Biochemist: Which surface of the target does this antibody Fv cover? The target is tubulin-specific chaperone A from Trebouxiaceae.

Target sequence: MADQEIRQVKIKTGSVRRLAKELALYEKEREAEQAKVDRLKADGAEIHDLKHAENVLAEASMMIPDTRQRLQAALGDLKYLVAEVEDNPDVIASEEFAAAKAIIAEMEPLFQ

Starting Fv: VH: QVQLKESGPGLVAPSQSLSITCTVSGFSLTSYGVNWVRQPPGKGLEWLGMIIKSGFAFYNSALKSRLSISKDNSKSQVFLKMNSLHTDDTARYYCARENIDSPMYWGQGTTLTVSS VL: DIQMTQSPASLSASVGETVTITCRASGNIVSELAWYQQKQGKSPQLLVYYASYLEDGVPSRFSGSGSGTQYSLKINSLQPEDFGSYYCQHELFPPYTFGGGTKLEIK

Folding the sequences together gives this model.
Amino acid sequence: MADQEIRQVKIKTGSVRRLAKELALYEKEREAEQAKVDRLKADGAEIHDLKHAENVLAEASMMIPDTRQRLQAALGDLKYLVAEVEDNPDVIASEEFAAAKAIIAEMEPLFQ
Amino acid sequence: QVQLKESGPGLVAPSQSLSITCTVSGFSLTSYGVNWVRQPPGKGLEWLGMIIKSGFAFYNSALKSRLSISKDNSKSQVFLKMNSLHTDDTARYYCARENIDSPMYWGQGTTLTVSS
Amino acid sequence: DIQMTQSPASLSASVGETVTITCRASGNIVSELAWYQQKQGKSPQLLVYYASYLEDGVPSRFSGSGSGTQYSLKINSLQPEDFGSYYCQHELFPPYTFGGGTKLEIK
Repeated sequence: MADQEIRQVKIKTGSVRRLAKELALYEKEREAEQAKVDRLKADGAEIHDLKHAENVLAEASMMIPDTRQRLQAALGDLKYLVAEVEDNPDVIASEEFAAAKAIIAEMEPLFQ
Repeated sequence: QVQLKESGPGLVAPSQSLSITCTVSGFSLTSYGVNWVRQPPGKGLEWLGMIIKSGFAFYNSALKSRLSISKDNSKSQVFLKMNSLHTDDTARYYCARENIDSPMYWGQGTTLTVSS
Repeated sequence: DIQMTQSPASLSASVGETVTITCRASGNIVSELAWYQQKQGKSPQLLVYYASYLEDGVPSRFSGSGSGTQYSLKINSLQPEDFGSYYCQHELFPPYTFGGGTKLEIK
């Protein structure tokens, strides 16, 4: 029972970490594509090139809300699991439980 | 079953360009990114760059003026291009599936020799 | 960019000994660190991720530790199959730089 609970804590913590990393990478992508659009405007680029860059920026921007929503859902799942297992001494002594508590504390402010 | 396989020219002259293809199976490039890593003979690992599932790429800062990573999702292929080759670019080149979920999957690598 | 300084560059040890390899990051990587093992002529294999989590199938004699800028890989009771090269890599954000590597040789 404790081993299975610890494994589930590890899996759900990993899902939160994965989505947080994806979100950070998509935000970096959007920043880079925004900078490209800004440079093209400043340089007086041909309208076709500018519109293409704006479309790429729009696509990059759309990934962020979806990933944020998935992160929020994964965080909720992890919080629910942590609450379910917090009365088991073997689980709360585990490194996996400590890591779960840490990522919850790190991510929760993003959604308040 | 997840697999990655690199294929490239083997031998290239200095100042020319490299093109290596990573062909993947058992996963979709719309779901996972791919890293490129190289290892000169007898030396350590050097991260070259990655392409994320959106198609955007990140690069090693020292090499980014010479590197380009792209992909074709429908062919399950990722492409590494490097311009202005030097003999120092002699190495084994690997592609590896993004290390977000375990396990990590590496190709077996392909050797590039840059020599006159 | 974050640089990884790995030490020692080479290490000789006997079967049954315990060894420790270290990596220092040039900035806080918040435990976003992986350890790889590479045997001669093979691709690297993941041992440890997020500084201390063992990859499935990795023997429990391997352990990772550390936080902030200082990280270690410890191998208790070395076995013959543990000899090879070891690399750390940070995974905070690109570029995902590797340490210089440690060649672990049988004494």

Structural biologist: It covers a helical surface that mixes charged and hydrophobic side chains. The structures are computed, as is every verdict on whether an edit strengthens, weakens or maintains binding; nothing is measured. Binder residues are labelled heavy or light and numbered sequentially along each chain; unlabelled residues are the target's.

Biochemist: How does the first candidate fare, with light Y50D and S52Y in CDR-L2 and light E91P in CDR-L3?

Structural biologist: Predicted binding is far weaker. At the start, light Tyr50 rests against Arg17, light Ser52 grazes Glu95, and light Glu91 has a backbone hydrogen bond with Lys21. The candidate has no reliable pose, so lost aromatic packing and a proline-distorted loop are only possibilities. The starting design remains the incumbent.

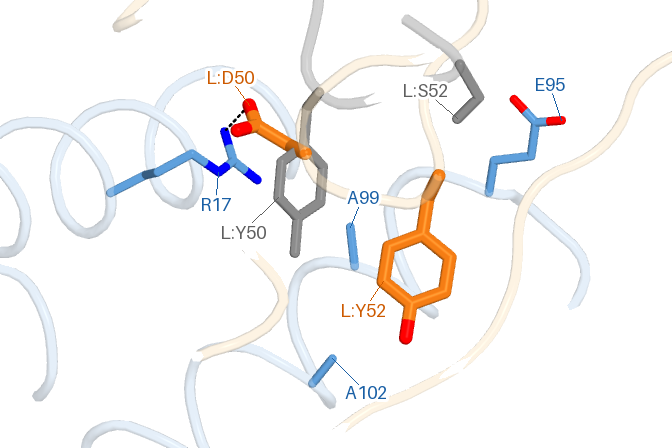
Light Y50D and S52Y near Arg17 and Glu95, with old side chains gray, new ones orange and target residues blue. Throughout, dashed lines are the polar contacts of just the one model drawn; the discussion ignores those that don't recur across predictions.

Biochemist: What about heavy E98F in CDR-H3 with light Y49K in the framework?

Structural biologist: That pair is inferior by the score. Heavy Glu98 brushes Leu25 and light Tyr49 brushes Lys10, while neither replacement holds a steady contact. Such marginal losses explain little.

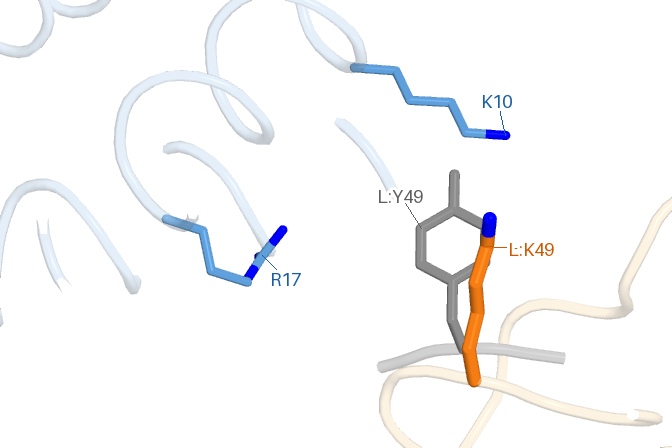
Light Y49K beside Lys10 and Arg17.

Biochemist: And heavy F56K in CDR-H2, together with heavy E98I?

Structural biologist: It is far inferior by the score. In the incumbent, heavy Phe56 lies against Glu29 and Ala32, whereas heavy Glu98 hardly reaches Leu25. Losing the ring may matter more, but the candidate cannot be placed with confidence.

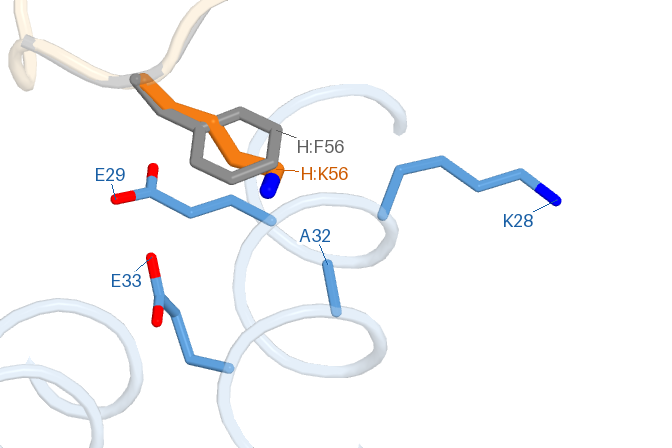
Heavy F56K laid onto the earlier pose, near Glu29, Ala32 and Glu33.

Biochemist: Suppose the edits are heavy S54I and F56Y, plus light E91W?

Structural biologist: Expected binding is much weaker, with no dependable pose. Isoleucine cannot replace the hydroxyl of heavy Ser54, which hydrogen-bonds to Glu29 from CDR-H2. The other edits add bulk near Ala32 and Lys21, and any of the three could be responsible.

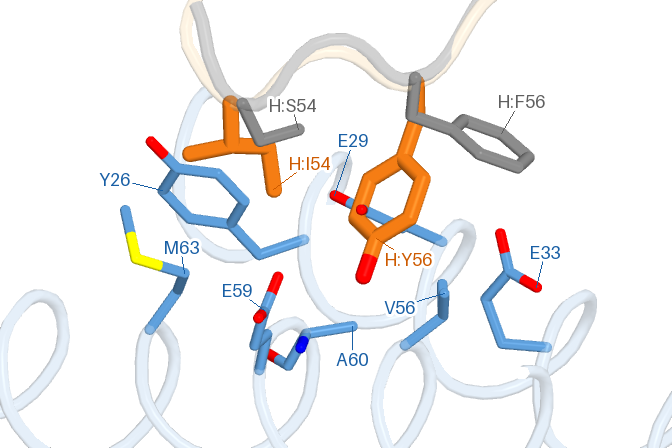
Heavy S54I and F56Y laid onto the earlier pose, with Tyr26, Glu29 and Met63.

Biochemist: What comes of heavy S54T with light E32D in CDR-L1?

Structural biologist: Predicted binding is stronger, and this becomes the incumbent. Heavy Thr54 keeps the hydrogen bond to Glu29 and adds packing against Tyr26 and Met63, plausibly through its extra methyl group. Light Glu32 forms salt bridges with Arg17 and Lys21, while the shorter aspartate keeps only the latter. The threonine looks like the gain, though the edits are not separated.

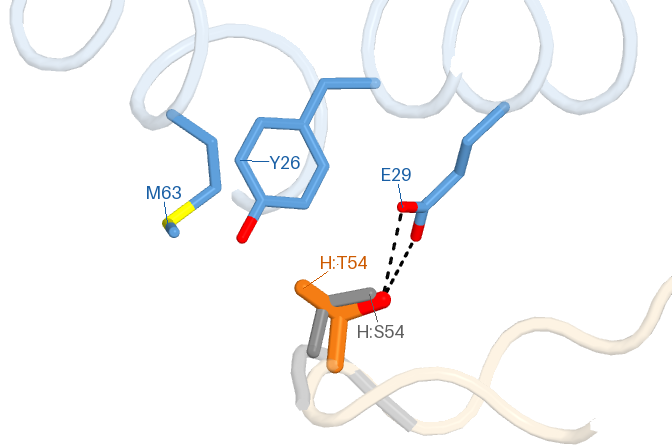
Heavy S54T among Tyr26, Glu29 and Met63.

Biochemist: On that background, how do light Y53D in CDR-L2 and light E91Q do?

Structural biologist: They are about level by the score, so neither is kept. Light Asp53 touches Lys10, as the tyrosine does, and adds a salt bridge to Arg17. Light Gln91 preserves the backbone bond with Lys21. Perhaps the new charge pair merely offsets losing a ring and another acid.

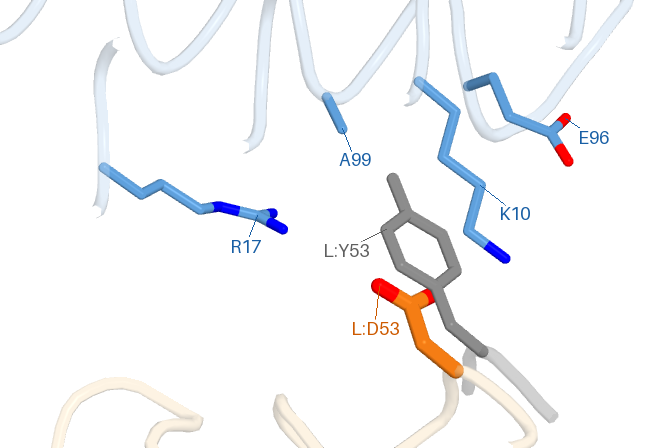
Light Y53D with Lys10, Arg17, Glu96 and Ala99.

Biochemist: What happens with heavy G33D in CDR-H1, heavy S102G in CDR-H3 and light E91D?

Structural biologist: This candidate is superior by the score, and all three edits carry forward. Light Asp91 retains the backbone bond with Lys21 and adds a salt bridge to it, suggesting that the shorter acid positions its charge better. Heavy residue 33 goes from no steady contact to skimming Leu25, and heavy residue 102 has none either way. Indirect contributions from those two remain possible.

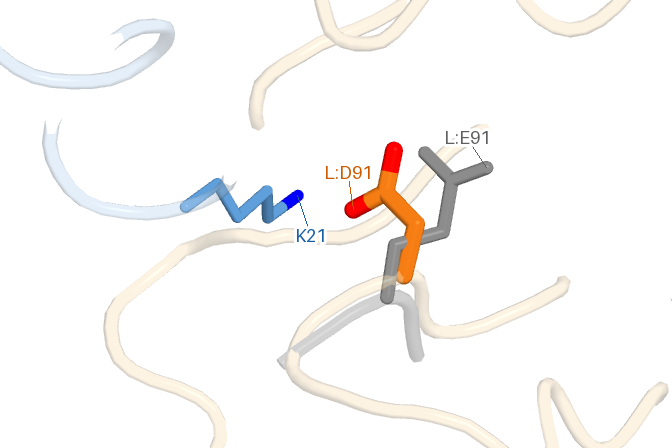
Light E91D beside Lys21.

Biochemist: And heavy F56H combined with heavy D101Y in CDR-H3?

Structural biologist: Modelled binding is far weaker. The incumbent's heavy Asp101 pairs with both Arg17 and Arg18, which neutral tyrosine cannot do through charge. Histidine also puts a more polar ring where heavy Phe56 meets Glu29 and Ala32. Both could hurt, but no trustworthy pose emerges to check against.

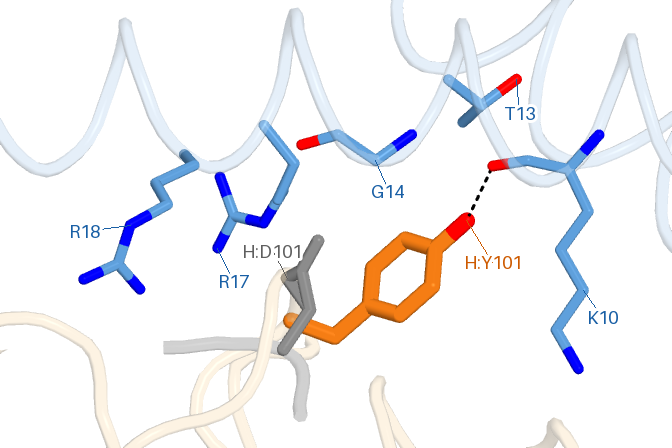
Heavy D101Y near Gly14, Arg17 and Arg18.

Biochemist: How about heavy I100G, also in CDR-H3, with light Y53F?

Structural biologist: Together they give stronger predicted binding and a new incumbent. Heavy Ile100 leans on Arg18; glycine trades that for backbone hydrogen bonds to Arg17 and Lys21, perhaps by letting the loop approach more closely. Light Phe53 keeps the tyrosine's contacts with Lys10 and Glu96 and adds Thr13 and Ala99, so dropping the hydroxyl may seat the ring better. Elsewhere, light Asp32 and light Asp91 gain salt bridges to Arg17, and light Leu54 gains a backbone bond to Lys10.

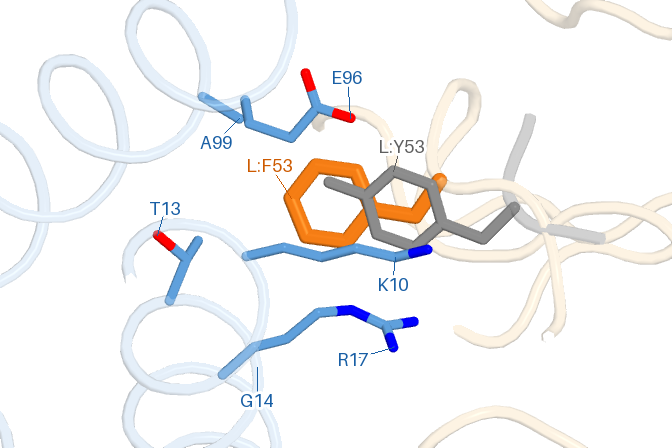
Light Y53F among Lys10, Thr13, Glu96 and Ala99.

Biochemist: Where do light Y50Q and F53K land?

Structural biologist: By the score, they are far inferior. Light Tyr50 covers Thr13, Arg17 and Ala99, but glutamine keeps only Arg17, and light Lys53 keeps only Lys10. Salt bridges from heavy Asp101 to Arg18 and light Asp91 to Arg17 also disappear, as does the light Leu54 backbone bond. The two rings may help hold those polar contacts in register.

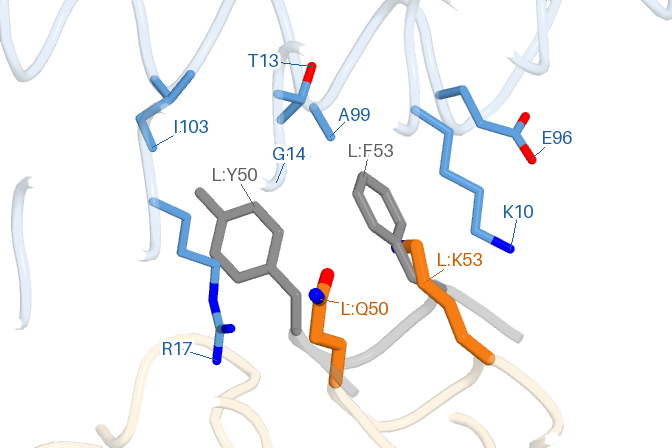
Light Y50Q and F53K with Lys10, Thr13, Arg17 and Ala99.

Biochemist: What of light Y49S and Y50N, with light F93H in CDR-L3?

Structural biologist: Computed binding is weaker. Light Asn50 touches and hydrogen-bonds to Arg17 but gives up Thr13 and Ala99, and light Phe53 also leaves Thr13. Light Ser49 loses faint contacts with Lys10 and Arg17. Light Phe93 lies across Ala24, Leu25 and Lys28, where histidine holds nothing steadily. The lost packing probably outweighs the new bond.

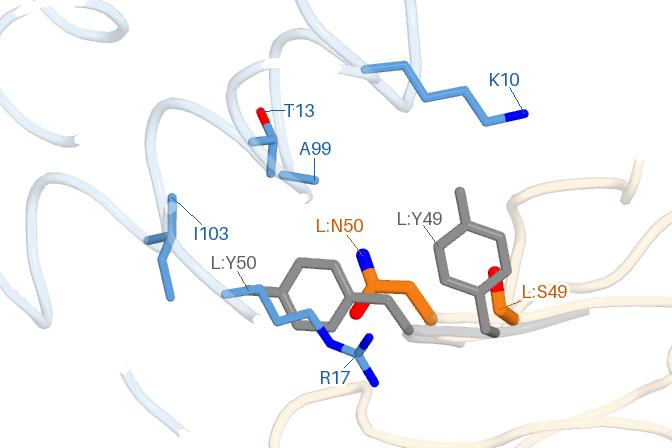
Light Y49S and Y50N near Lys10, Thr13 and Arg17.

Biochemist: And heavy N99E in CDR-H3 with light F53T?

Structural biologist: That candidate is greatly inferior by the score. Heavy residue 99 only grazes Arg18 in either form. Light Thr53 keeps Lys10 but loses Thr13, Glu96 and Ala99, presumably being too small to span them. Light Asp32 gains a salt bridge to Lys21, while light Asp91 loses its bridge to Arg17.

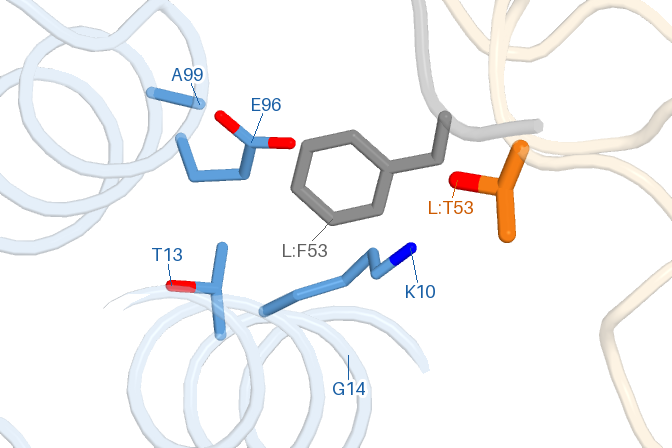
Light F53T with Lys10, Thr13, Glu96 and Ala99.

Biochemist: What do heavy I52V in CDR-H2 and light L54F in CDR-L2 do?

Structural biologist: They make predicted binding weaker. Heavy Ile52 presses against Tyr26, whereas valine only skims Leu25 and Glu29, and heavy Thr54 loses Met63. Light residue 54 keeps its backbone bond to Lys10, so the smaller valine seems the likelier cause.

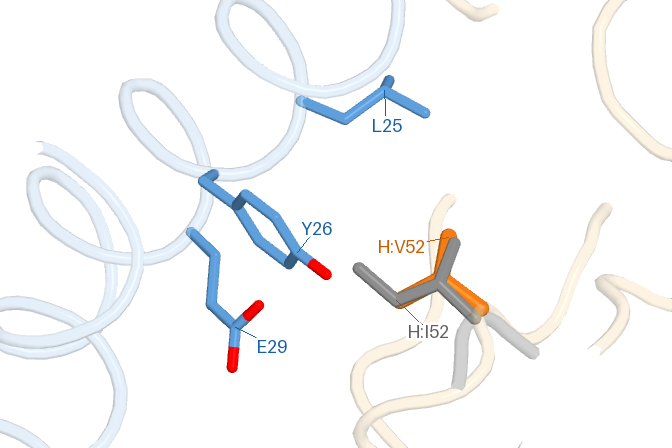
Heavy I52V beside Leu25, Tyr26 and Glu29.

Biochemist: How does heavy F56Y fare when paired with light Y50S?

Structural biologist: It is inferior to the incumbent by the score. Heavy Tyr56 preserves the contacts with Glu29 and Ala32. Light Ser50 touches and hydrogen-bonds to Arg17 but leaves Thr13 and Ala99, much as asparagine does. That again suggests a cost for removing this ring, even though light Asp32 gains a salt bridge to Lys21.

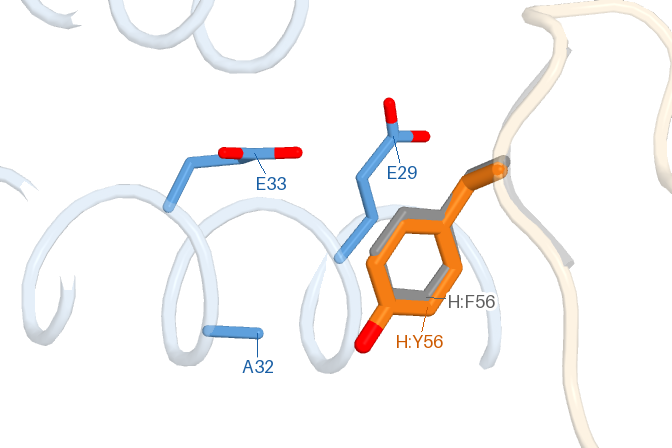
Heavy F56Y near Glu29, Ala32 and Glu33.

Biochemist: What about heavy F58E in CDR-H2 with heavy G100W?

Structural biologist: Binding is predicted to be much weaker. Heavy Phe58 covers Leu25 and Lys28; glutamate forms a salt bridge with Lys28 but abandons Leu25. Heavy Trp100 lies against Gly14, Arg17 and Arg18 without glycine's backbone bonds, and heavy Phe56 picks up Lys28. Apparently the new contacts cannot replace the old.

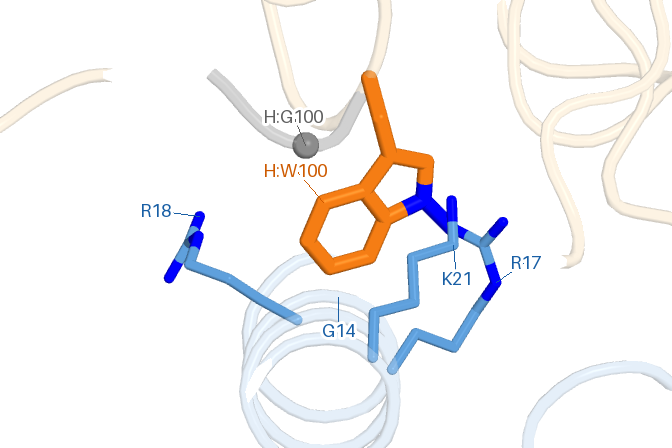
Heavy G100W near Gly14, Arg17, Arg18 and Lys21, with the old binder laid onto the new pose.

Biochemist: And heavy I52F with heavy F56W?

Structural biologist: The pair is far inferior by the score. Heavy Phe52 reaches Glu22 and Leu25 as well as Tyr26, and heavy Trp56 keeps Glu29 while exchanging Ala32 for Tyr26 and Ala60. However, the pose shifts. Heavy Thr54 switches its hydrogen bond from Glu29 to Tyr26, heavy Phe58 moves from Lys28 to Glu29, and light Phe53 loses Thr13, although light Asp32 gains Lys21. The added bulk may push the binder out of register.

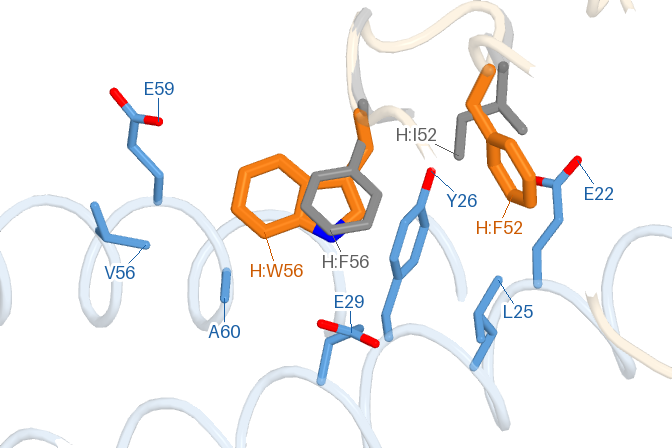
Heavy I52F and F56W near Leu25, Tyr26, Glu29 and Ala60, with the old binder laid onto the new pose.

Biochemist: Which design comes out best overall?

Structural biologist: The incumbent carrying heavy G33D, S54T, I100G and S102G with light E32D, Y53F and E91D. Its predicted binding is far stronger than the starting design's, and its interface is modelled with confidence.

Final Fv: VH: QVQLKESGPGLVAPSQSLSITCTVSGFSLTSYDVNWVRQPPGKGLEWLGMIIKTGFAFYNSALKSRLSISKDNSKSQVFLKMNSLHTDDTARYYCARENGDGPMYWGQGTTLTVSS VL: DIQMTQSPASLSASVGETVTITCRASGNIVSDLAWYQQKQGKSPQLLVYYASFLEDGVPSRFSGSGSGTQYSLKINSLQPEDFGSYYCQHDLFPPYTFGGGTKLEIK

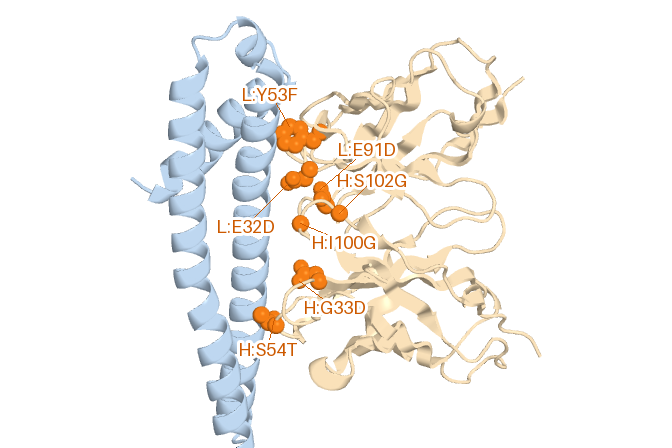
The final complex, with the target pale blue, the binder pale orange and side chains that differ from the start as orange spheres.

Biochemist: So what does this target want from a binder?

Structural biologist: The edits always come in groups, so individual preferences are inferences. The predictions favor short acids facing Arg17, Arg18 and Lys21, namely light Asp32, light Asp91 and heavy Asp101, with heavy Gly100 supplying backbone bonds. Heavy Lys53 pairs with Glu22, and light Asp56 with Arg7.

They also favor packing on both sides of that basic patch. Light Tyr50 and light Phe53 lay rings over Thr13 and Ala99. Around Leu25, Tyr26 and Glu29, the preferred set is heavy Ile52, heavy Phe56, heavy Phe58 and light Phe93, with heavy Thr54 offering both a hydroxyl and a methyl group.

They argue against trading those rings for polar side chains, even where a hydrogen bond or salt bridge results. They also disfavor removing the charge of heavy Asp101, resizing heavy Ile52, or putting tryptophan at heavy positions 56 or 100.